# Mutating a nanobody against a bacterial BON domain protein

The target is a bacterial BON domain-containing protein.

Target sequence: MFNGHRPDHPLNHPPVYQIRVRGHLDRQWADWFEVSSITLEEDGNTLLTGAVVDQAALYGILKKIRDLGMPLLSINIVDRDS

Starting nanobody, numbered sequentially rather than by an antibody scheme: EVQLVESGGRLVRTGGSLRLSCAASGRLSSGQIVGWFRQAPGKEREVVAAILLSGGSKWHADFVKGRFTISRDNAKNTVYLQMNSLKPEDTAVYYCAADNGDRRSIKWVYWGQGTQVTVSS

Here is the predicted structure of the unmutated complex.
């Protein structure tokens, strides 16, 4: 039947984070930040998108943003269907 | 070891233009970032723009959008900040800096002495 089972480890589909900062970053910065992609938004912001396997990886990205002095605007988790 | 020397700061009128230069002596590696910072009296130092040396990719703070442009002359080992449409709130000491080259953590370890920009009304 279908009771009592749930995924304990979402490693097959790690959560995707969208991290928005003020200012524009070129796509070449994606490797430096260790994110999957960078999107330039028309309002003058940059969206960094990447699958983040744990909190340590998330804080690593955020630390780089802080170290460059970029204003952090938002962090959102994006659900993905299989 | 790298030494950075800024030049070009002076008094200009509101609406004016100015180009700052940051000449590097010594070797900058391809993994480094060069940035322009400014510090007004009583305020924290803030990043204005940055350029990634390995590909020339640029970043500009939103408060200078459309007015300031960072650029690099590889032949002269010099980074520039072109400043247009200057306002009195742009008055500050402008610094150039280079990071330590450690991709895990940015630490701005090389600093110039700064160049004063004053924008009069």
């Amino acid at each position: 039947m279908f009771n009592g089972h749930r995924p304990d480890h979402p490693l097959n589909h790690p959560p995707v984070y969208q991290i928005r900062v003020r200012g524009h970053l070129d796509r070449q910065w994606a490797d430096w930040f260790e994110v999957s992609s960078i999107t330039l938004e028309e309002d003058g912001n940059t969206l960094l998108t990447g699958a983040v396997v744990d909190q340590a990886a998330l804080y690593g990205i955020l630390k780089k943003i802080r170290d460059l002095g970029m204003p952090l605007l938002s962090i959102n988790i994006v659900d993905r269907d299989s | 070891e790298v030494q950075l020397v800024e030049s070009g700061g002076r008094l200009v009128r509101t609406g004016g233009s100015l180009r700052l230069s940051c000449a590097a002596s010594g070797r900058l590696s391809s993994g480094q970032i060069v940035g322009w910072f400014r510090q007004a009296p009583g305020k924290e130092r803030e990043v204005v723009a940055a350029i990634l040396l390995s590909g020339g990719s640029k970043w500009h703070a939103d408060f200078v959008k459309g007015r300031f442009t960072i650029s690099r002359d590889n032949a002269k080992n010099t980074v520039y900040l072109q400043m247009n449409s200057l306002k009195p709130e742009d008055t500050a000491v402008y610094y150039c800096a280079a990071d330590n080259g450690d991709r895990r953590s940015i630490k701005w370890v090389y600093w110039g002495q700064g160049t004063q920009v004053t924008v009069s009304s």

All structures and binding effects here are computed estimates that experiments would need to confirm.

## Trial 1

The binder's serine 105, in CDR3, changes to asparagine. The serine only grazes target Lys63 and Asp67. Put simply, the mutation is predicted to make this binder stick more tightly.

Asn105 hydrogen-bonds to target Lys63, probably because its amide reaches farther than a hydroxyl. Elsewhere, binder Trp59 gains a hydrogen bond to the target's Arg22 backbone, while binder Arg103 loses one to the target's Asp31 backbone. This variant becomes the template, the best design so far, on which new mutations are made.

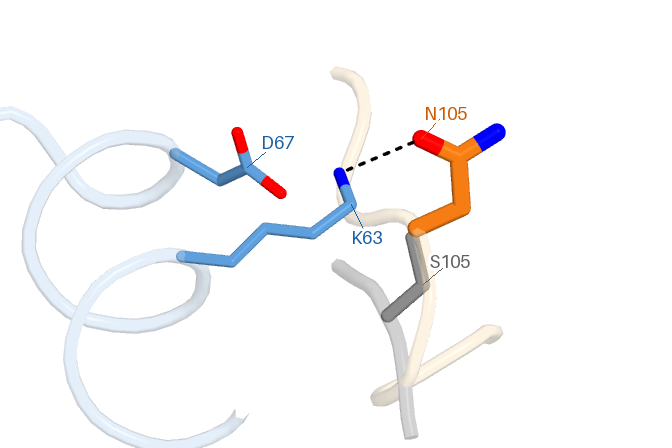
Serine 105 to asparagine beside target Lys63 and Asp67, with the old side chain gray, the new one orange and target residues blue. These views use one predicted model apiece and draw its polar contacts as dashes; the description keeps to bonds found in a majority of the models.

## Trial 2

Glycine 56 changes to arginine in CDR2, and tryptophan 108 to alanine in CDR3. The glycine brushes target Asp26, while the tryptophan rests on target Leu68 and hydrogen-bonds to the Asp67 backbone. The predicted effect on affinity is detrimental.

The binder docks differently, with Arg56 forming a salt bridge to target Asp67 but sitting near the like-charged target Arg66. Ala108 bonds through its backbone to target Gln28. Losing the large ring may unseat the original arrangement, though either mutation could be responsible.

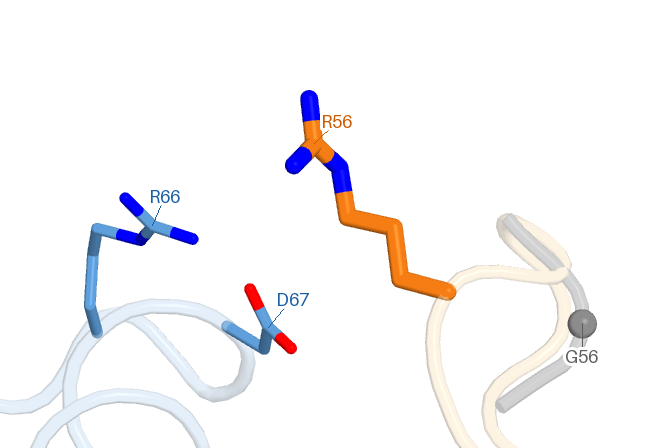
Glycine 56 to arginine near target Arg66 and Asp67, with the old binder laid onto the new pose.

## Trial 3

In CDR2, leucine 52 changes to tryptophan and serine 57 to glutamate. The leucine lies against target Trp29 and Trp32, the serine against target Gln28 and Trp29. Under these mutations, the interface is expected to become far weaker.

No reliable bound structure emerges. Extra bulk and charge beside the target's tryptophans may be hard to accommodate.

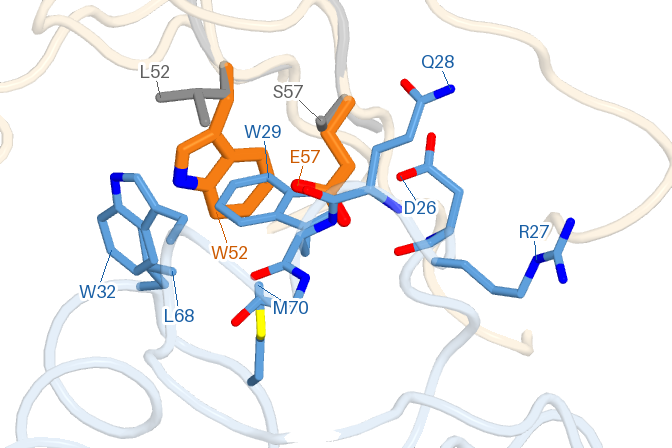
Leucine 52 to tryptophan and serine 57 to glutamate, laid onto the template's pose near target Gln28, Trp29 and Trp32.

## Trial 4

Serine 57, beside target Gln28 and Trp29, changes to histidine, and CDR3's arginine 103 to tyrosine. The arginine leans on target Trp32 and bonds to its backbone, close to the positive target Lys64. Benchmarked against the template, the variant ranks far lower for predicted binding.

The binder cannot be placed with confidence, so contacts cannot tell us which new ring is at fault.

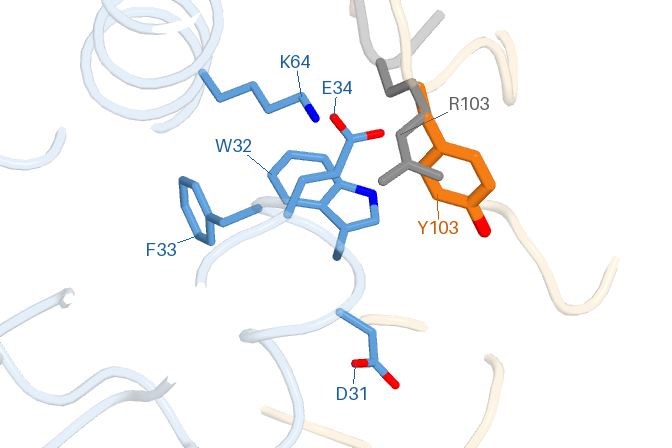
Arginine 103 to tyrosine near target Trp32, Glu34 and Lys64.

## Trial 5

CDR1's isoleucine 33, which nestles against target Trp29 and Trp32, changes to proline. In short, the binder is predicted to stick far less tightly.

The prediction yields no dependable complex. Proline probably sacrifices hydrophobic contact, and its lack of a backbone NH may disturb the local fold.

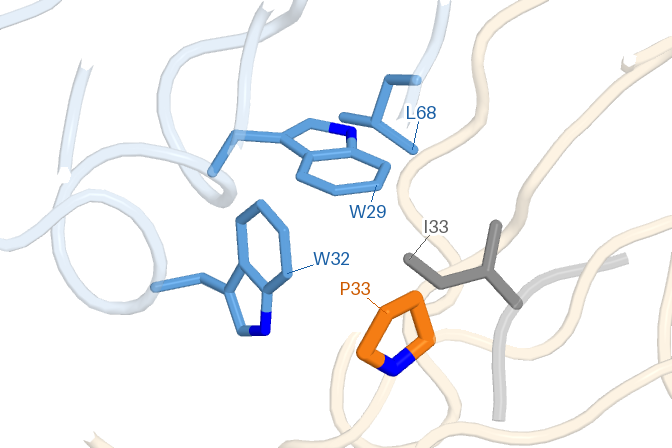
Isoleucine 33 to proline beside target Trp29, Trp32 and Leu68.

## Trial 6

In CDR2, glycine 55 changes to arginine and lysine 58 to threonine. The glycine skims target Gln28, and the lysine's backbone hydrogen-bonds to target Asp26 and Trp29. The computed effect on affinity is beneficial.

Arg55 forms a salt bridge with target Asp31. Thr58 keeps the backbone bonds and adds one from its hydroxyl to target Asp26. Both suit these acidic partners, so either could account for the gain, and both join the template.

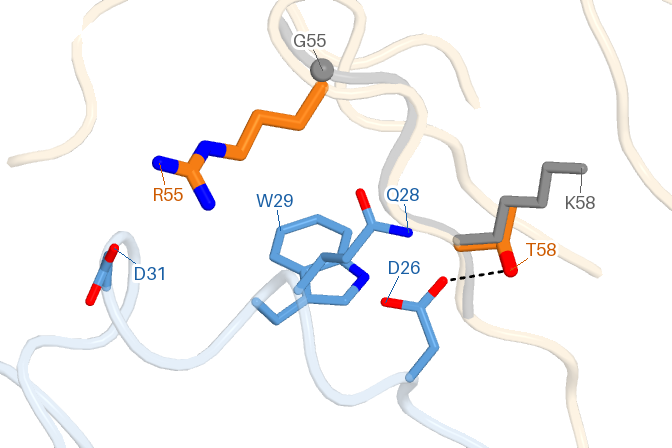
Glycine 55 to arginine and lysine 58 to threonine, with target Asp26, Gln28, Trp29 and Asp31.

## Trial 7

Serine 57 changes to lysine and asparagine 105 to methionine. The serine sits against target Gln28 and Trp29, and the asparagine bonds to target Lys63. With this pair, the modelled interface becomes much weaker.

There is no trustworthy pose to inspect. Methionine is a poor hydrogen-bond partner and lysine may crowd its neighbors, but both explanations are conjecture.

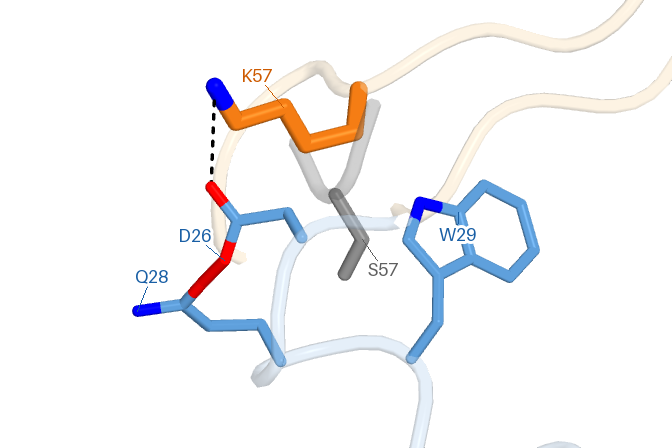
Serine 57 to lysine near target Asp26, Gln28 and Trp29.

## Trial 8

Arginine 103 changes to proline. In this template the arginine covers target Trp32, bonds to the target's Asp31 and Trp32 backbones, and forms a salt bridge with target Glu34. Compared with the template, the variant ranks about equally for predicted binding.

Pro103 keeps only the packing on Trp32. Relief from repulsion by nearby target Lys64 may offset the lost polar contacts. The template retains Arg103.

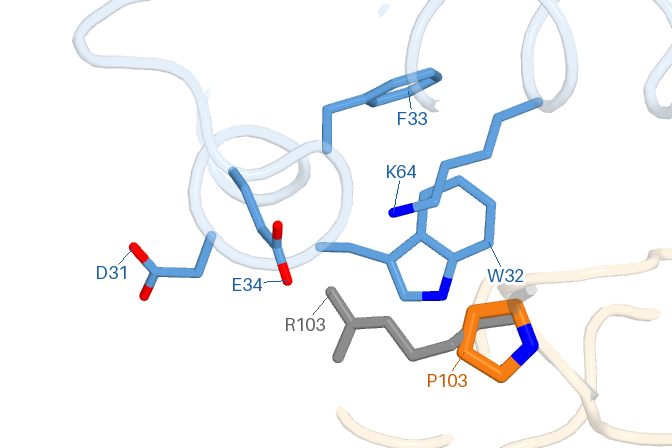
Arginine 103 to proline beside target Asp31, Trp32, Glu34 and Lys64.

## Trial 9

Threonine 58 changes to asparagine. The threonine bonds to target Asp26 and Trp29 through its backbone, and again to Asp26 through its hydroxyl. Put simply, this binder is expected to stick less tightly.

Asn58 preserves the backbone bonds but makes none with its side chain, suggesting that the short hydroxyl is better placed than an amide.

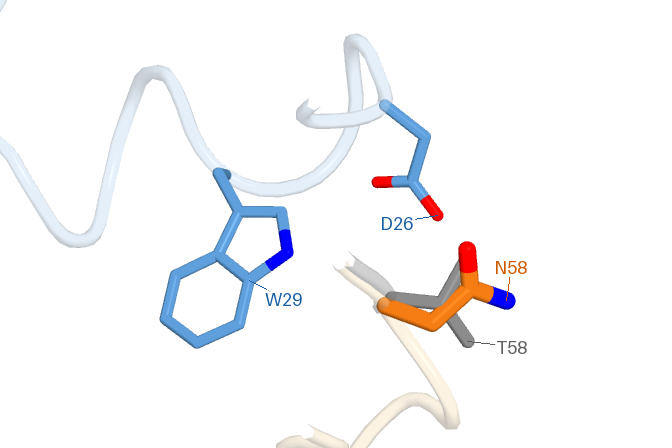
Threonine 58 to asparagine beside target Asp26 and Trp29.

## Trial 10

Serine 57, against target Gln28 and Trp29, changes to tyrosine, and asparagine 105, bonded to target Lys63, to tryptophan. The expected effect on affinity is detrimental.

Tyr57 touches the same neighbors, but Trp105 scarcely reaches the lysine. Binder Trp59 loses its bond to target Arg22, while binder Arg103 gains a backbone bond to target Lys64. The lost bonds may outweigh the new one.

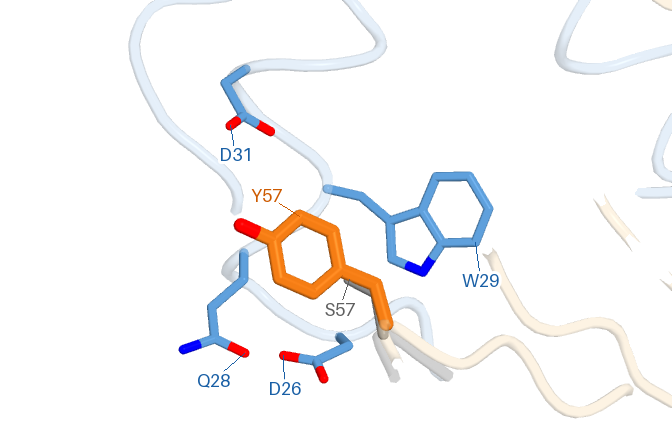
Serine 57 to tyrosine among target Asp26, Gln28, Trp29 and Asp31.

## Trial 11

Serine 57 changes to proline and CDR3's arginine 104 to tyrosine. The serine contacts target Gln28 and Trp29, while the arginine only brushes target Lys63. Under these mutations, the interface is predicted to become stronger.

Pro57 keeps the serine's contacts and may stiffen CDR2. Tyr104 lies against target Glu34 and Lys64 and hydrogen-bonds to the glutamate, and the swap removes a positive charge near the target's lysines. Their contributions are not separated, and both enter the template.

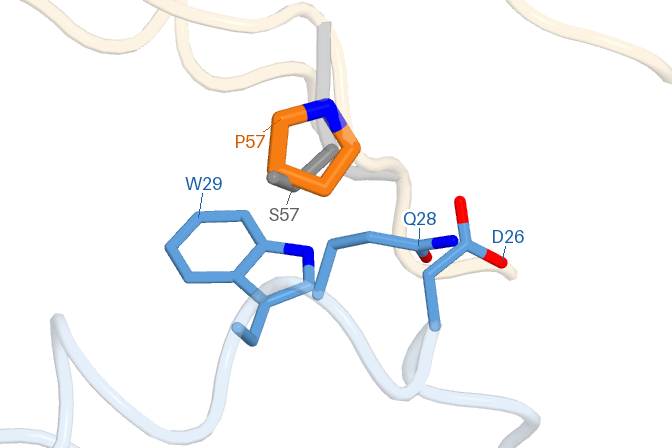
Serine 57 to proline beside target Asp26, Gln28 and Trp29.

## Trial 12

Leucine 52, resting on target Trp29 and Trp32, changes to tyrosine. Benchmarked against the template, this variant ranks far lower for computed binding.

Tyr52 touches both tryptophans too, so the contacts alone don't explain the drop. Leucine's shape may simply fit them better.

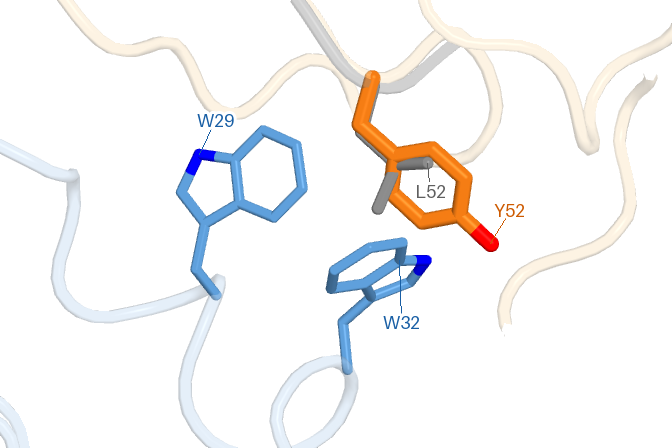
Leucine 52 to tyrosine against target Trp29 and Trp32.

## Trial 13

Asparagine 105, the hydrogen-bond partner of target Lys63, changes to lysine. In plain terms, the binder is predicted to hold on much less tightly.

Lys105 merely grazes target Asp67, perhaps pushed away by the positive target Lys63. The losses spread, as binder Val47 leaves target Gly69, and binder Trp59 and Tyr104 lose their respective bonds to target Arg22 and Glu34.

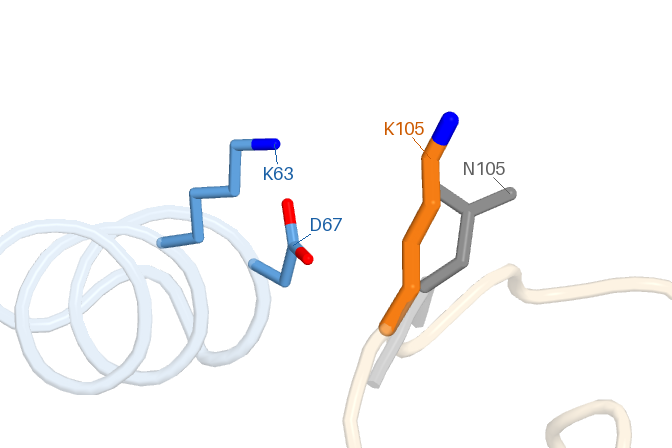
Asparagine 105 to lysine near target Lys63 and Asp67.

## Trial 14

Tyrosine 104 changes to arginine and asparagine 105 to serine, restoring both starting residues. The tyrosine engages target Glu34 and Lys64, and the asparagine target Lys63. The modelled effect on affinity is strongly detrimental.

Arg104 hardly meets target Lys64, and Ser105 touches target Lys63 without bonding. Some contacts appear elsewhere, but binder Trp59 loses its hydrogen bond, and binder Asp62 its salt bridge, to target Arg22. Pro57 apparently cannot make up for the missing CDR3 bonds.

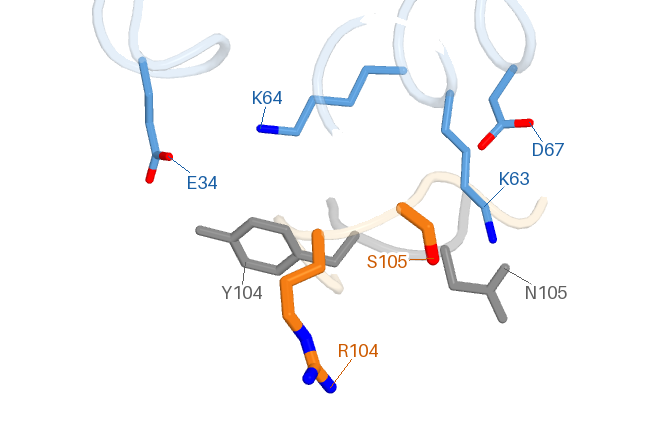
Tyrosine 104 to arginine and asparagine 105 to serine, with target Glu34, Lys63, Lys64 and Asp67.

## Trial 15

Proline 57, against target Gln28 and Trp29, changes to phenylalanine. Arginine 103, which engages target Asp31, Trp32 and Glu34, changes to proline. With both in place, the interface is expected to become far weaker.

Phe57 keeps the same neighbors, and Pro103 holds only target Trp32. Because Pro103 makes little difference on the earlier template in trial 8, suspicion falls on the bulk or lost rigidity at position 57.

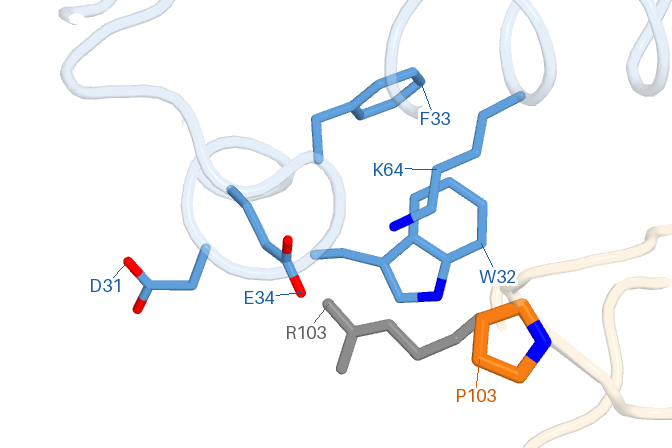
Arginine 103 to proline near target Asp31, Trp32, Glu34 and Lys64.

## Trial 16

Leucine 52, on target Trp29 and Trp32, changes to valine, and tyrosine 104, on target Glu34 and Lys64, to alanine. Set against the template, the variant ranks far lower for predicted binding.

Val52 still reaches both tryptophans, but Ala104 only skims target Lys63. Binder Ile33 parts from target Trp29, and binder Arg103 loses its bond to target Asp31. The smaller side chains probably fill the interface less well.

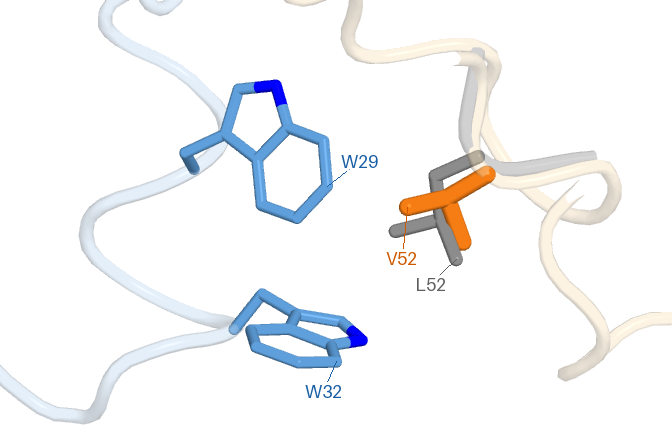
Leucine 52 to valine against target Trp29 and Trp32.

## Trial 17

Threonine 58, bonded to target Asp26 and Trp29, changes to asparagine, now alongside Pro57 and Tyr104. Put simply, this binder is predicted to stick far less tightly.

The side-chain bond to target Asp26 disappears, along with one backbone bond to it and binder Trp59's bond to target Arg22. As in trial 9, threonine seems to help anchor this stretch of CDR2.

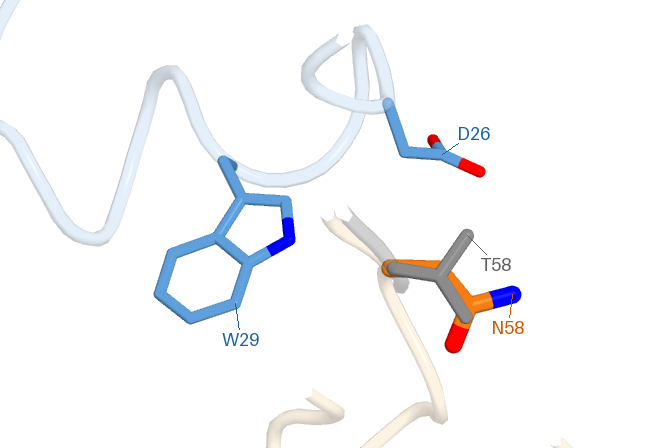
Threonine 58 to asparagine with target Asp26 and Trp29.

## Trial 18

In CDR3, asparagine 105 changes to serine and isoleucine 106 to valine. The asparagine bonds to target Lys63, while the isoleucine sits among target Trp32, Lys64, Asp67 and Leu68. The predicted effect on affinity is detrimental.

Ser105 makes only glancing contacts, and Val106, one carbon smaller, keeps every partner except target Lys64. Binder Tyr104 also loses that lysine, and both it and binder Trp59 lose a hydrogen bond. Either shortening could loosen the loop.

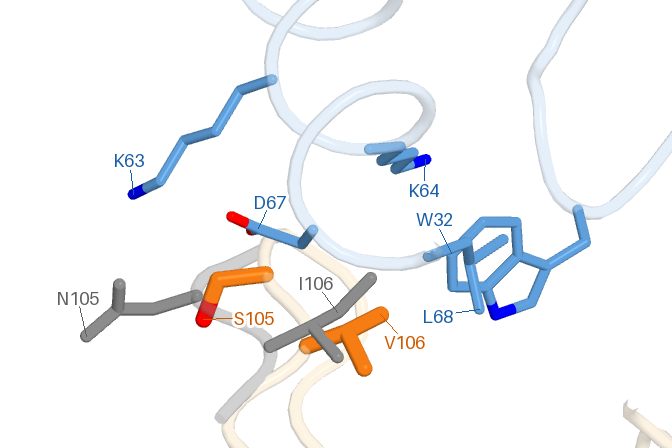
Asparagine 105 to serine and isoleucine 106 to valine, with target Trp32, Lys63, Lys64, Asp67 and Leu68.

## Trial 19

Asparagine 105, bonded to target Lys63, changes to tryptophan, this time alone. Under this mutation, the computed interface becomes far weaker.

Trp105 presses against the lysine without bonding to it. Despite extra packing elsewhere, binder Trp59, Arg103 and Tyr104 each lose a hydrogen bond. Added surface appears to be a poor substitute for a well-placed amide.

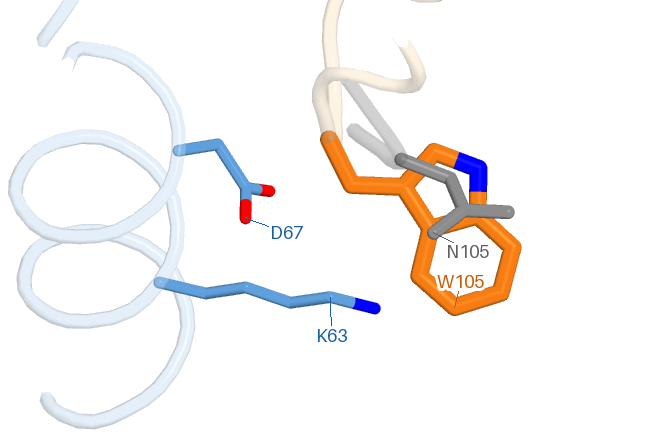
Asparagine 105 to tryptophan near target Lys63 and Asp67.

## What the predictions favor

The best design is the template from trial 11: EVQLVESGGRLVRTGGSLRLSCAASGRLSSGQIVGWFRQAPGKEREVVAAILLSRGPTWHADFVKGRFTISRDNAKNTVYLQMNSLKPEDTAVYYCAADNGDRYNIKWVYWGQGTQVTVSS

It carries glycine 55 to arginine, serine 57 to proline, lysine 58 to threonine, arginine 104 to tyrosine and serine 105 to asparagine. It ranks far above the start for predicted binding, and its interface is modelled with moderate confidence.

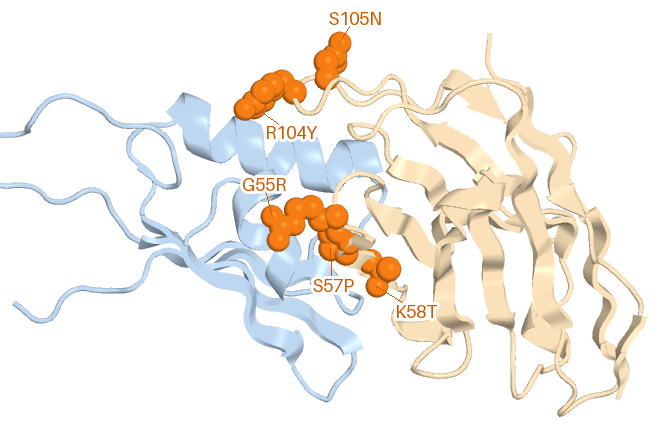
The final complex, with the target pale blue, the binder pale orange and side chains that differ from the start as orange spheres.

The predictions favor branched hydrophobic side chains around the target's Trp29, Trp32 and Leu68, supplied by binder Ile33, Leu52 and Ile106. Two binder tryptophans extend this core, Trp59 against target His24, Leu25 and Met70, and Trp108 against target Leu68.

Around the core, they favor precisely placed hydrogen bonds. The best supported run from binder Thr58's hydroxyl to target Asp26 and from binder Asn105's amide to target Lys63. Binder Arg55 facing target Asp31, binder Tyr104 facing target Glu34, and the compact Pro57 also look suitable, although each arrives paired with another mutation. Binder position 103 tolerates proline in its one solo trial.

The predictions argue against proline at binder position 33, aromatic rings at 52, asparagine at 58, and serine, lysine or tryptophan at 105. Large side chains at 57 and removal of Trp108 also look best avoided, though that evidence comes only from double mutations.